# Exploring a nanobody interface with a MerR-type protein

The target was an HTH merR-type domain-containing protein from Eubacteriales.

Target sequence: MNREEIILRYQLSEDLLDAYLALGFQENNREDLELWMTLKQIGFDQNEMKTYMLLSKQAERTQGCRLKMLQKQRVKLLDEIHRGQACLDKVDYLKHMLQKERQLG

Starting nanobody, numbered sequentially rather than by an antibody scheme: QVQLQESGGGLVQAGGSLRLSCAVSGSNGFFLFRDWYRQAPGKQRELVASLIVEEFIEYADSVKGRFTITRDNAKNTVYLQMNSLKPEDTAVYYCHADEYDPGNPGKSTDYWGQGTQVTVSS

Folding the sequences together gives this model.
Amino acid sequence: MNREEIILRYQLSEDLLDAYLALGFQENNREDLELWMTLKQIGFDQNEMKTYMLLSKQAERTQGCRLKMLQKQRVKLLDEIHRGQACLDKVDYLKHMLQKERQLG
Amino acid sequence: QVQLQESGGGLVQAGGSLRLSCAVSGSNGFFLFRDWYRQAPGKQRELVASLIVEEFIEYADSVKGRFTITRDNAKNTVYLQMNSLKPEDTAVYYCHADEYDPGNPGKSTDYWGQGTQVTVSS
Repeated sequence: MNREEIILRYQLSEDLLDAYLALGFQENNREDLELWMTLKQIGFDQNEMKTYMLLSKQAERTQGCRLKMLQKQRVKLLDEIHRGQACLDKVDYLKHMLQKERQLG
Repeated sequence: QVQLQESGGGLVQAGGSLRLSCAVSGSNGFFLFRDWYRQAPGKQRELVASLIVEEFIEYADSVKGRFTITRDNAKNTVYLQMNSLKPEDTAVYYCHADEYDPGNPGKSTDYWGQGTQVTVSS
């Protein structure tokens, strides 16, 4: 798989693929590339992605560290969900008010 | 040439304190682990404290709350503050570093110091 195919398949920017390769990981390792993509998708920044990948290669000693990183990210995602729900409530209110407006007109 | 040098060992009475230092020379590389191990006579070497990716800290249960690992990046030095020392802490203490190699990500390059004796008397 060449660089263009990897970028398209894993939805990576040139910069993210270069960061992955600079750590010494290989373009032909599908498990590592899938992990790298997953870390981006869950919202890790580039430093968090690098740290998690390095920890994953020392799996026996780093389960606790990786769990802490994922737990922290889980909290961030839950906060985003709660904010999204609040925004939906506002949209629903405005739709209701618009529907009342159309019925009176 | 990467070299690790321990210092700060010695003889201390039970309940006392010591601070060990581990200076690294010959590298400004990235270390996955900066650790302290110890080995008492007739026993296996055991992990005491670990600084992982310069961020996460882990301790052996036997030293939690009494020992603290810290670092000084300007001096490329890791410290082990040992408080409330007990006779069972008597051992040779070794610093250990595991340097990350981007050319071989699945492999580690391990460095060990020569060790420093800590003796805790009753």

All structures and outcomes were computed, not measured, with each effect drawn from a comparison of predicted interfaces.

## 1. Tyr100Gly + Pro102Tyr

After Tyr100Gly + Pro102Tyr, the binder was predicted to hold the target more loosely than the starting baseline did. In the binder's CDR3 loop, Tyr100 had hydrogen-bonded to the backbone of target Leu23 and rested against Leu23 and Leu54. Glycine kept none of this, and binder Pro105 also lost target Gly24. The new Tyr102 reached target Leu54, but relocating the ring apparently did not cover those losses.

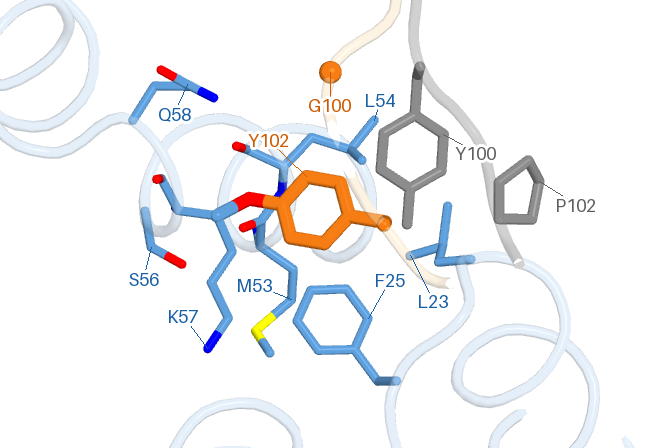
Tyr100Gly + Pro102Tyr near target Leu23 and Leu54, with the old binder laid onto the new pose, old side chains in gray, new ones in orange and target residues in blue. Here and below, any dashes link polar atoms that lie close in one sampled model; the discussion ignores those that don't recur across predictions.

## 2. Asp35Trp + Phe56Met

Asp35Trp + Phe56Met was a large predicted regression from the baseline. In CDR1, Asp35 had formed a salt bridge with target Arg61, while Phe56 in CDR2 had covered target Cys65, Lys68 and Met69. The variant could not be placed reliably on the target, so the lost charge, the added bulk and the missing ring were all possible causes.

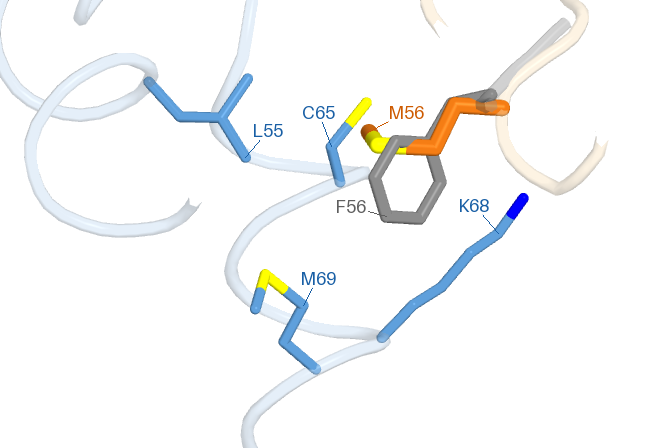
Phe56Met laid onto the earlier design's pose, near target Cys65, Lys68 and Met69.

## 3. Phe33Tyr + Ser50Gln

Per the model, binding after Phe33Tyr + Ser50Gln fell far below the baseline. Phe33 in CDR1 had nestled against target Gln58, Arg61 and Thr62, and Ser50 in CDR2 had hydrogen-bonded to that same arginine. Both replacements were larger and may have crowded this spot, though there was no dependable pose to confirm it.

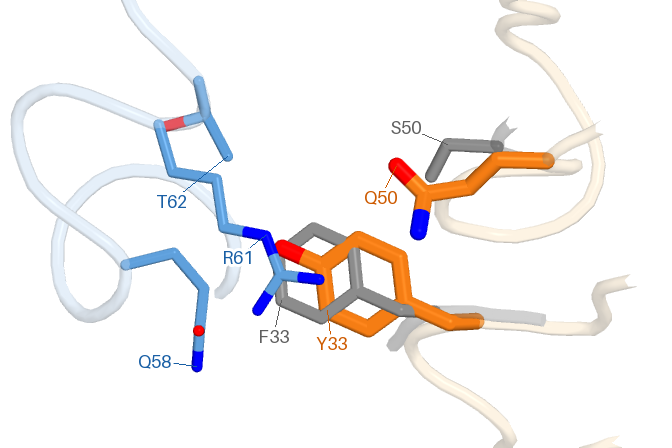
Phe33Tyr + Ser50Gln beside target Gln58, Arg61 and Thr62.

## 4. Ser50Asp + Val53Ile

Built from the baseline, the Ser50Asp + Val53Ile variant was predicted to be much the weaker binder. Aspartate might seem a natural partner for target Arg61, but binder Asp35 already supplied a negative charge there. Isoleucine added bulk where Val53 in CDR2 had met target Leu55. The variant's placement was uncertain, and neither change could be singled out.

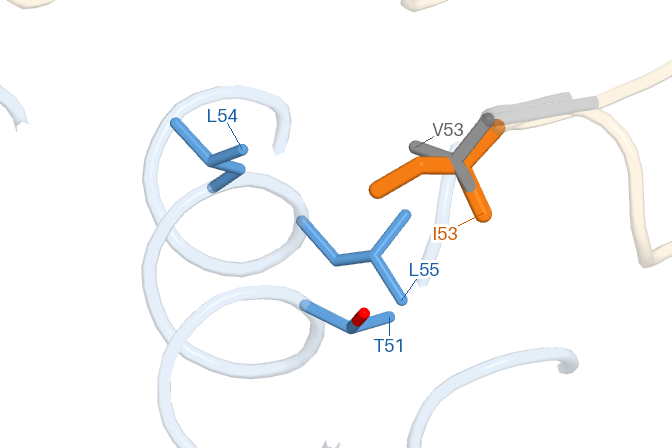
Val53Ile near target Thr51, Leu54 and Leu55.

## 5. Phe56Gly + Glu58Phe

Phe56Gly + Glu58Phe made modelled binding far worse than the baseline's. The pair removed the CDR2 ring lying across target Cys65, Lys68 and Met69, and added one at binder position 58, which had only grazed Cys65. No trustworthy pose emerged, suggesting that a ring at the new position was no substitute.

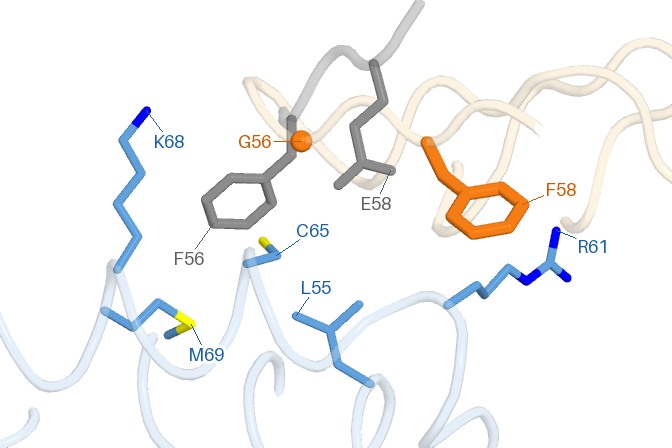
Phe56Gly + Glu58Phe near target Arg61, Cys65, Lys68 and Met69.

## 6. Glu55Leu

After Glu55Leu, the binder was expected to hold on about as tightly as the baseline. Neither glutamate nor leucine at this CDR2 position made a lasting contact with the target, so the added hydrophobic surface probably had nothing to bury itself against. The change was not kept.

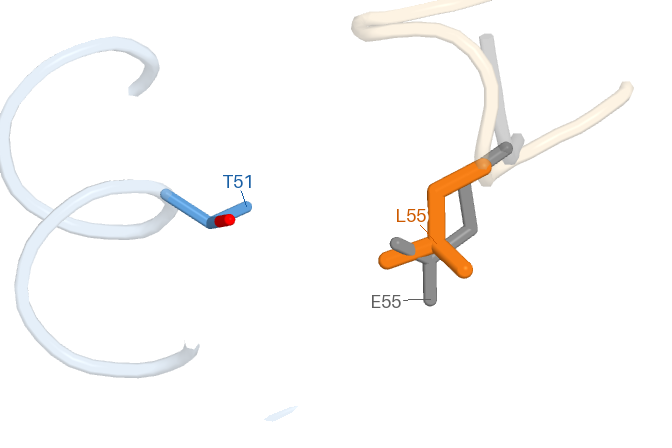
Glu55Leu with target Thr51.

## 7. Phe33Gln + Phe56Met

Phe33Gln + Phe56Met marked a steep computed decline from the baseline. It replaced two binder rings, one beside target Arg61 and one over target Cys65 and Met69, with flexible side chains. Losing both flat packing surfaces was a plausible cause, but the complex was too uncertain to reveal new contacts.

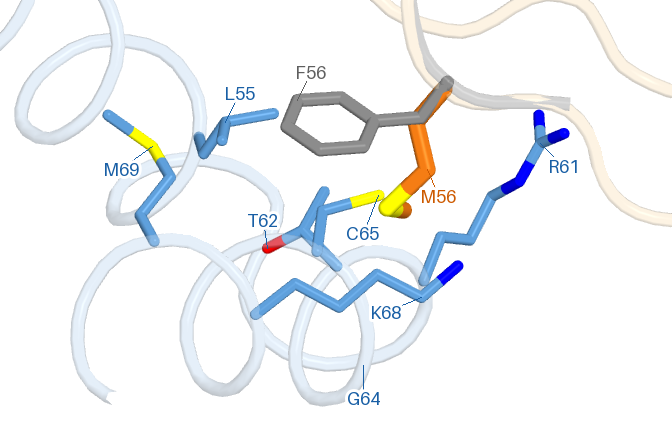
Phe56Met laid onto the earlier design's pose, with target Arg61, Thr62, Cys65 and Met69.

## 8. Pro105Gly

With Pro105Gly, predicted binding moved upward from the baseline. Pro105 in CDR3 had leaned on target Gly24 and Phe25, whereas glycine made no stable contact. Elsewhere in the loop, Tyr100 gained target Lys57 and Pro102 settled against target Leu23. Trading rigid proline for flexible glycine may have let these neighbours sit better. This design became the baseline.

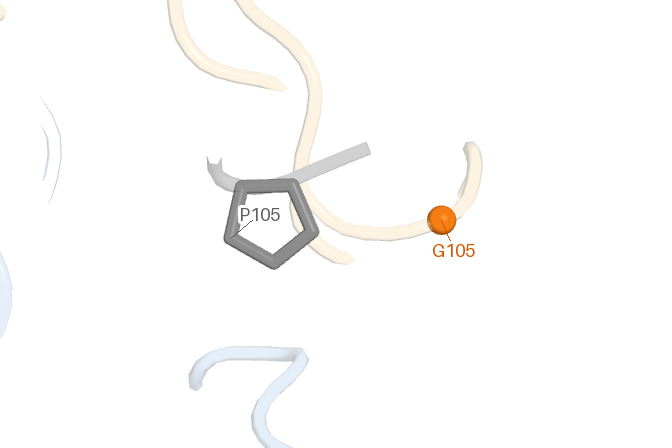
Pro105Gly, with the old binder laid onto the new pose and no target residue close enough to draw.

## 9. Leu32Ile + Asp98Leu

The Leu32Ile + Asp98Leu variant was a stronger predicted binder than the baseline it came from. Leu32 in CDR1 and Asp98 in CDR3 had only brushed target Gln58 in that baseline. Both replacements packed against it, although binder Tyr100 lost target Lys57. Nonpolar side chains may have suited the glutamine's carbon stem, but their separate contributions were unknown. Both were carried forward.

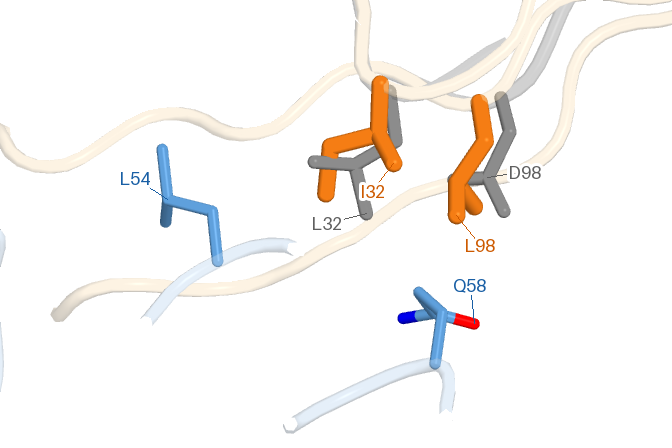
Leu32Ile + Asp98Leu beside target Leu54 and Gln58.

## 10. Leu98Pro + Gly106Phe

Leu98Pro + Gly106Phe made the nanobody bind worse than the baseline in the prediction. Proline gave up Leu98's contact with target Gln58, while Phe106, also in CDR3, reached target Gly24, Phe25 and Lys57. Binder Tyr100 shifted to packing and hydrogen-bonding with target Gln58, abandoning Leu54 and the Leu23 backbone. The new contacts apparently did not repay those displaced.

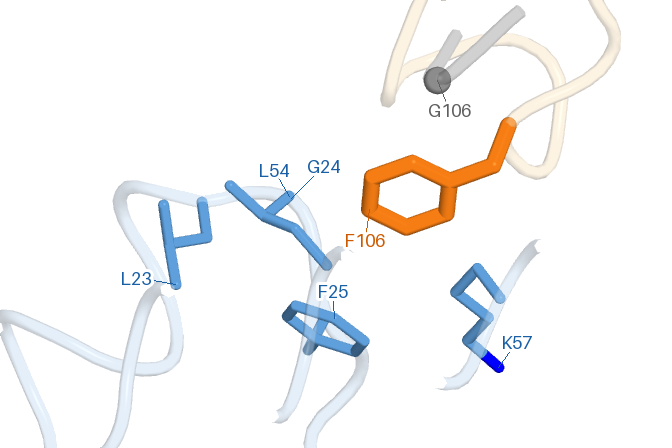
Gly106Phe near target Gly24, Phe25 and Lys57, with the old binder laid onto the new pose.

## 11. Phe33Leu + Pro102Ile

After Phe33Leu + Pro102Ile, the modelled grip was far looser than the baseline's. Binder Leu33 still met target Arg61 but no longer spanned Gln58 and Thr62. Binder Ile102 touched target Leu23, just as proline had. The visible loss was therefore at position 33, though a cost from removing the proline could not be excluded.

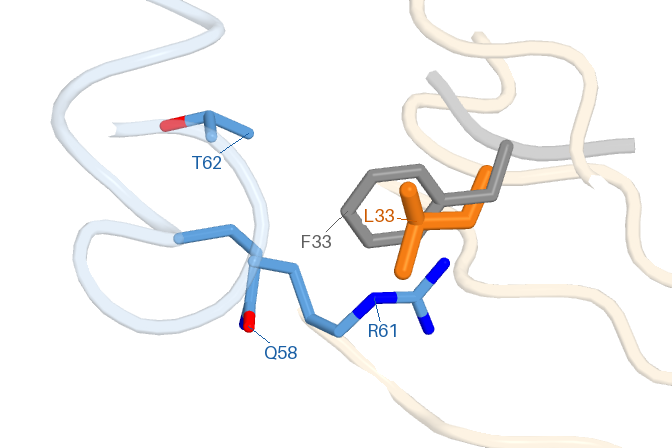
Phe33Leu with target Gln58, Arg61 and Thr62.

## 12. Phe56Thr + Tyr100Ile

Phe56Thr + Tyr100Ile was a major step back from the baseline in predicted binding. The binder's small Thr56 retained target Cys65 but lost Lys68 and Met69. Its Ile100 kept target Leu54, but the hydrogen bond to the Leu23 backbone disappeared, consistent with a side chain that has no donor. Either loss could have mattered.

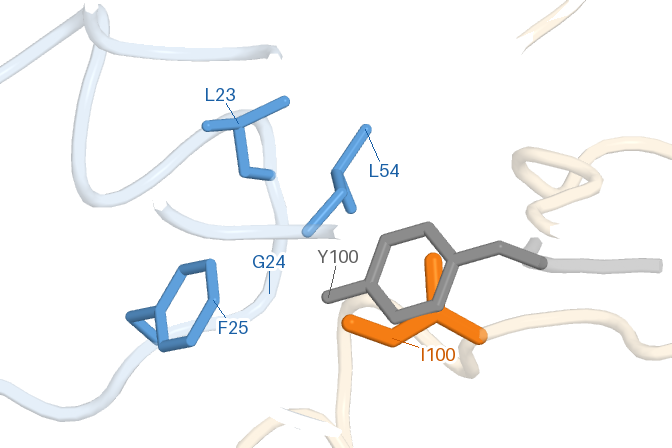
Tyr100Ile near target Leu23, Gly24, Phe25 and Leu54.

## 13. Leu98Ile + Tyr100Arg

According to the model, Leu98Ile + Tyr100Arg moved binding downward from the baseline. Binder Arg100 hydrogen-bonded to the backbones of target Leu23 and Gly24 and lay against Phe25 instead of Leu54. Meanwhile, binder Ile98 only skimmed target Gln58, and Phe30 in CDR1 slid from target Leu54 to Leu23. Thinner packing along the target helix may have outweighed the added hydrogen bonding.

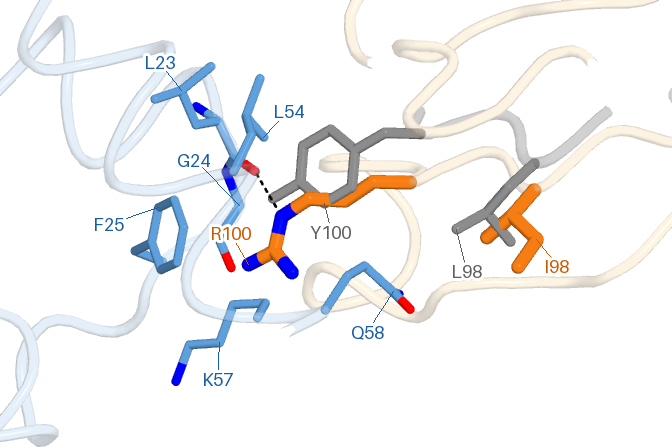
Leu98Ile + Tyr100Arg with target Leu23, Gly24, Phe25 and Gln58.

## 14. Phe30Ile + Tyr100Arg

Made from the same baseline, the Phe30Ile + Tyr100Arg variant was computed to be the stronger binder. Its Arg100 preserved the hydrogen bond to the backbone of target Leu23 and traded Leu54 for Phe25, whose ring could suit arginine's flat, charged tip. Binder Ile30 only grazed target Leu23 and Leu54, where Phe30 had rested on Leu54.

The contacts alone did not explain the gain. Arginine had also appeared in design 13, so its company mattered, perhaps the retained Leu98 or the smaller residue at position 30. Both changes entered the baseline.

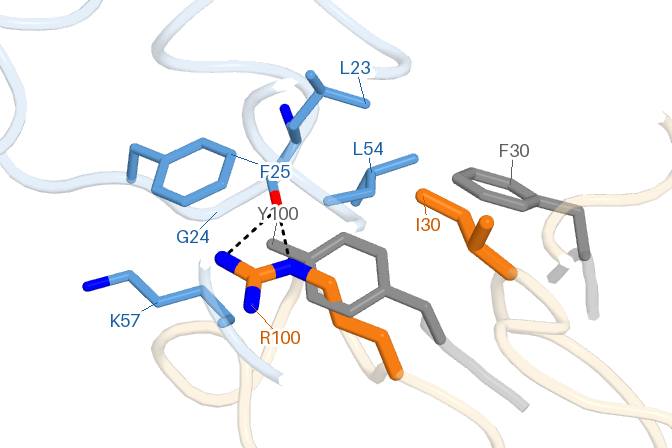
Phe30Ile + Tyr100Arg near target Leu23, Phe25 and Leu54.

## 15. Ile32Leu + Glu55Asn

Ile32Leu + Glu55Asn worsened expected binding relative to the baseline. Binder Ile32 had by now come to rest on target Leu54, and leucine reached both Leu54 and Gln58. Binder Asn55 formed a hydrogen bond with target Thr51, which glutamate had scarcely touched. These added contacts left the decline unexplained.

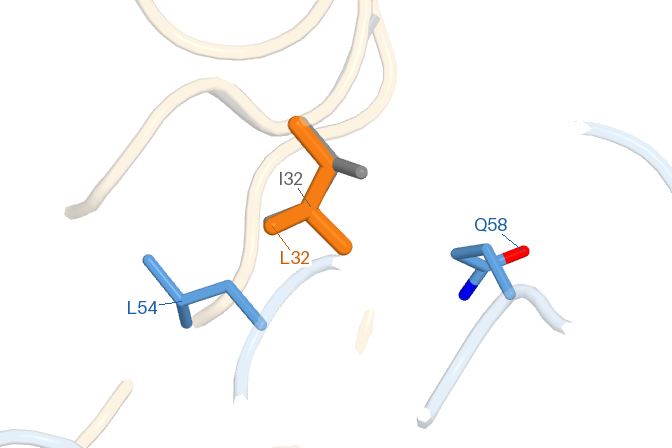
Ile32Leu beside target Leu54 and Gln58.

## 16. Phe33Leu

After Phe33Leu alone, the binder was predicted to hold on more loosely than the baseline. Leucine again kept target Arg61 while losing Gln58 and Thr62, and a new contact between binder Ile32 and target Gln58 did not make up the difference. Hydrophobicity alone seemed insufficient here without the breadth of the ring.

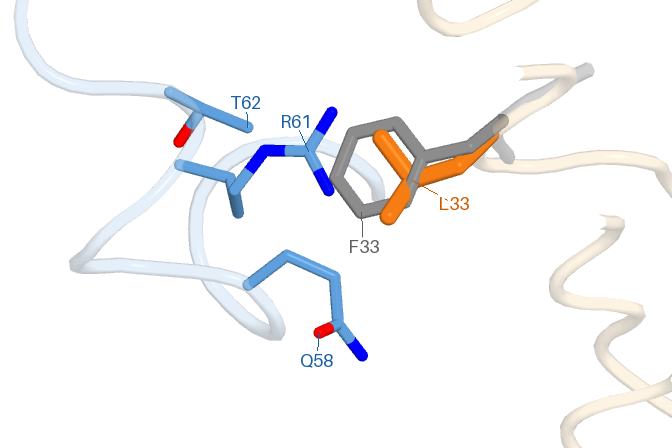
Phe33Leu beside target Gln58, Arg61 and Thr62.

## 17. Ile32Val

Ile32Val registered about level with the baseline in computed binding. The shorter valine only brushed target Leu54 and Gln58, but binder Val53 picked up contact with Leu54, possibly compensating. The baseline kept Ile32.

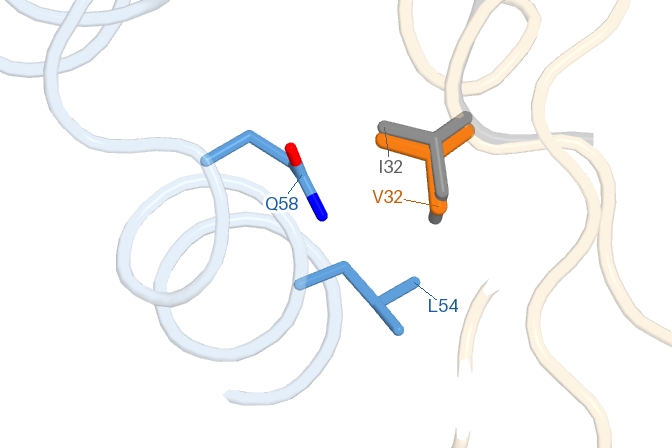
Ile32Val near target Leu54 and Gln58.

## 18. Phe33Gln

Per the model, binding after Phe33Gln dropped far below the baseline. Glutamine touched and hydrogen-bonded to target Arg61 but lost Gln58 and Thr62. The salt bridge from binder Asp35 to that arginine vanished, as did binder Ile52's contact with target Cys65. Binder Ile30 and Ile32 gained target Leu23 and Gln58, respectively, but a polar side chain seemed to unsettle the more valuable arrangement around Arg61.

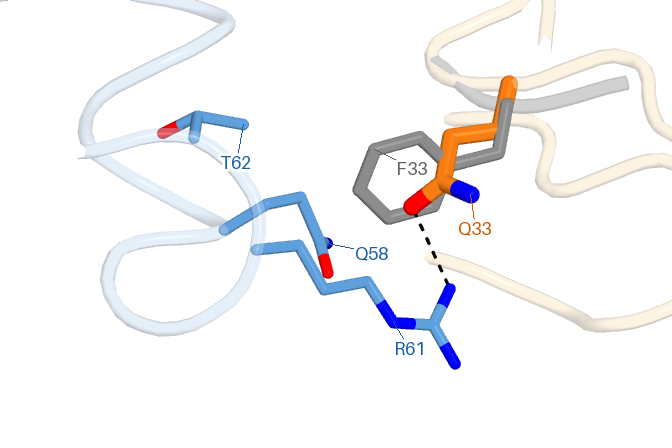
Phe33Gln with target Gln58, Arg61 and Thr62.

## What this target wants from a binder

The best design was number 14, carrying Phe30Ile + Leu32Ile + Asp98Leu + Tyr100Arg + Pro105Gly. It was predicted to bind far better than the starting nanobody, with a confidently modelled interface.

Final sequence: QVQLQESGGGLVQAGGSLRLSCAVSGSNGIFIFRDWYRQAPGKQRELVASLIVEEFIEYADSVKGRFTITRDNAKNTVYLQMNSLKPEDTAVYYCHALERDPGNGGKSTDYWGQGTQVTVSS

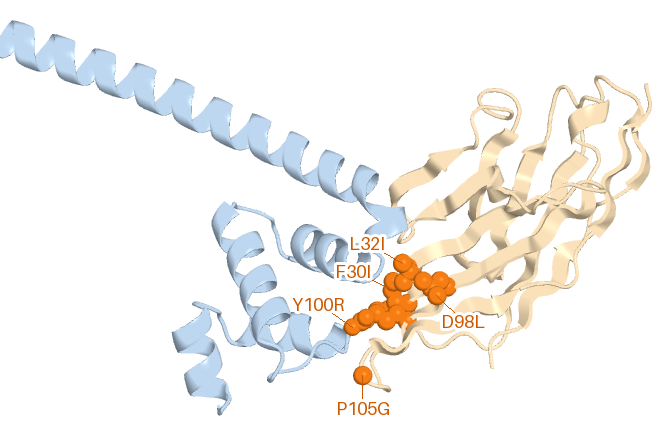
The whole final complex, with the target in pale blue, the binder in pale orange and side chains that differ from the start as orange spheres.

The predictions favored keeping three binder residues around target Arg61: Phe33 for broad aromatic packing, Asp35 for a salt bridge and small Ser50 for a hydrogen bond. Of these, only Phe33 was tested by single changes. Nearby, they favored retaining hydrophobic CDR2 residues, with Ile52 on target Cys65, Val53 on target Leu55 and Phe56 across target Cys65 and Met69.

The predicted gains came around that core. They favored aliphatic side chains at binder positions 30, 32 and 98, with isoleucine or valine at 32 and leucine at 98 against target Gln58. Binder position 100 appeared to need a long side chain able to hydrogen-bond to the target's Leu23 backbone, with arginine favored alongside Ile30 and Leu98. Flexible Gly105 helped, perhaps by letting binder Pro102 settle on target Leu23.

The predictions argued against replacing the binder's rings at 33 and 56, disturbing the partners of target Arg61, or giving up the backbone hydrogen bond to target Leu23 in exchange for contacts elsewhere.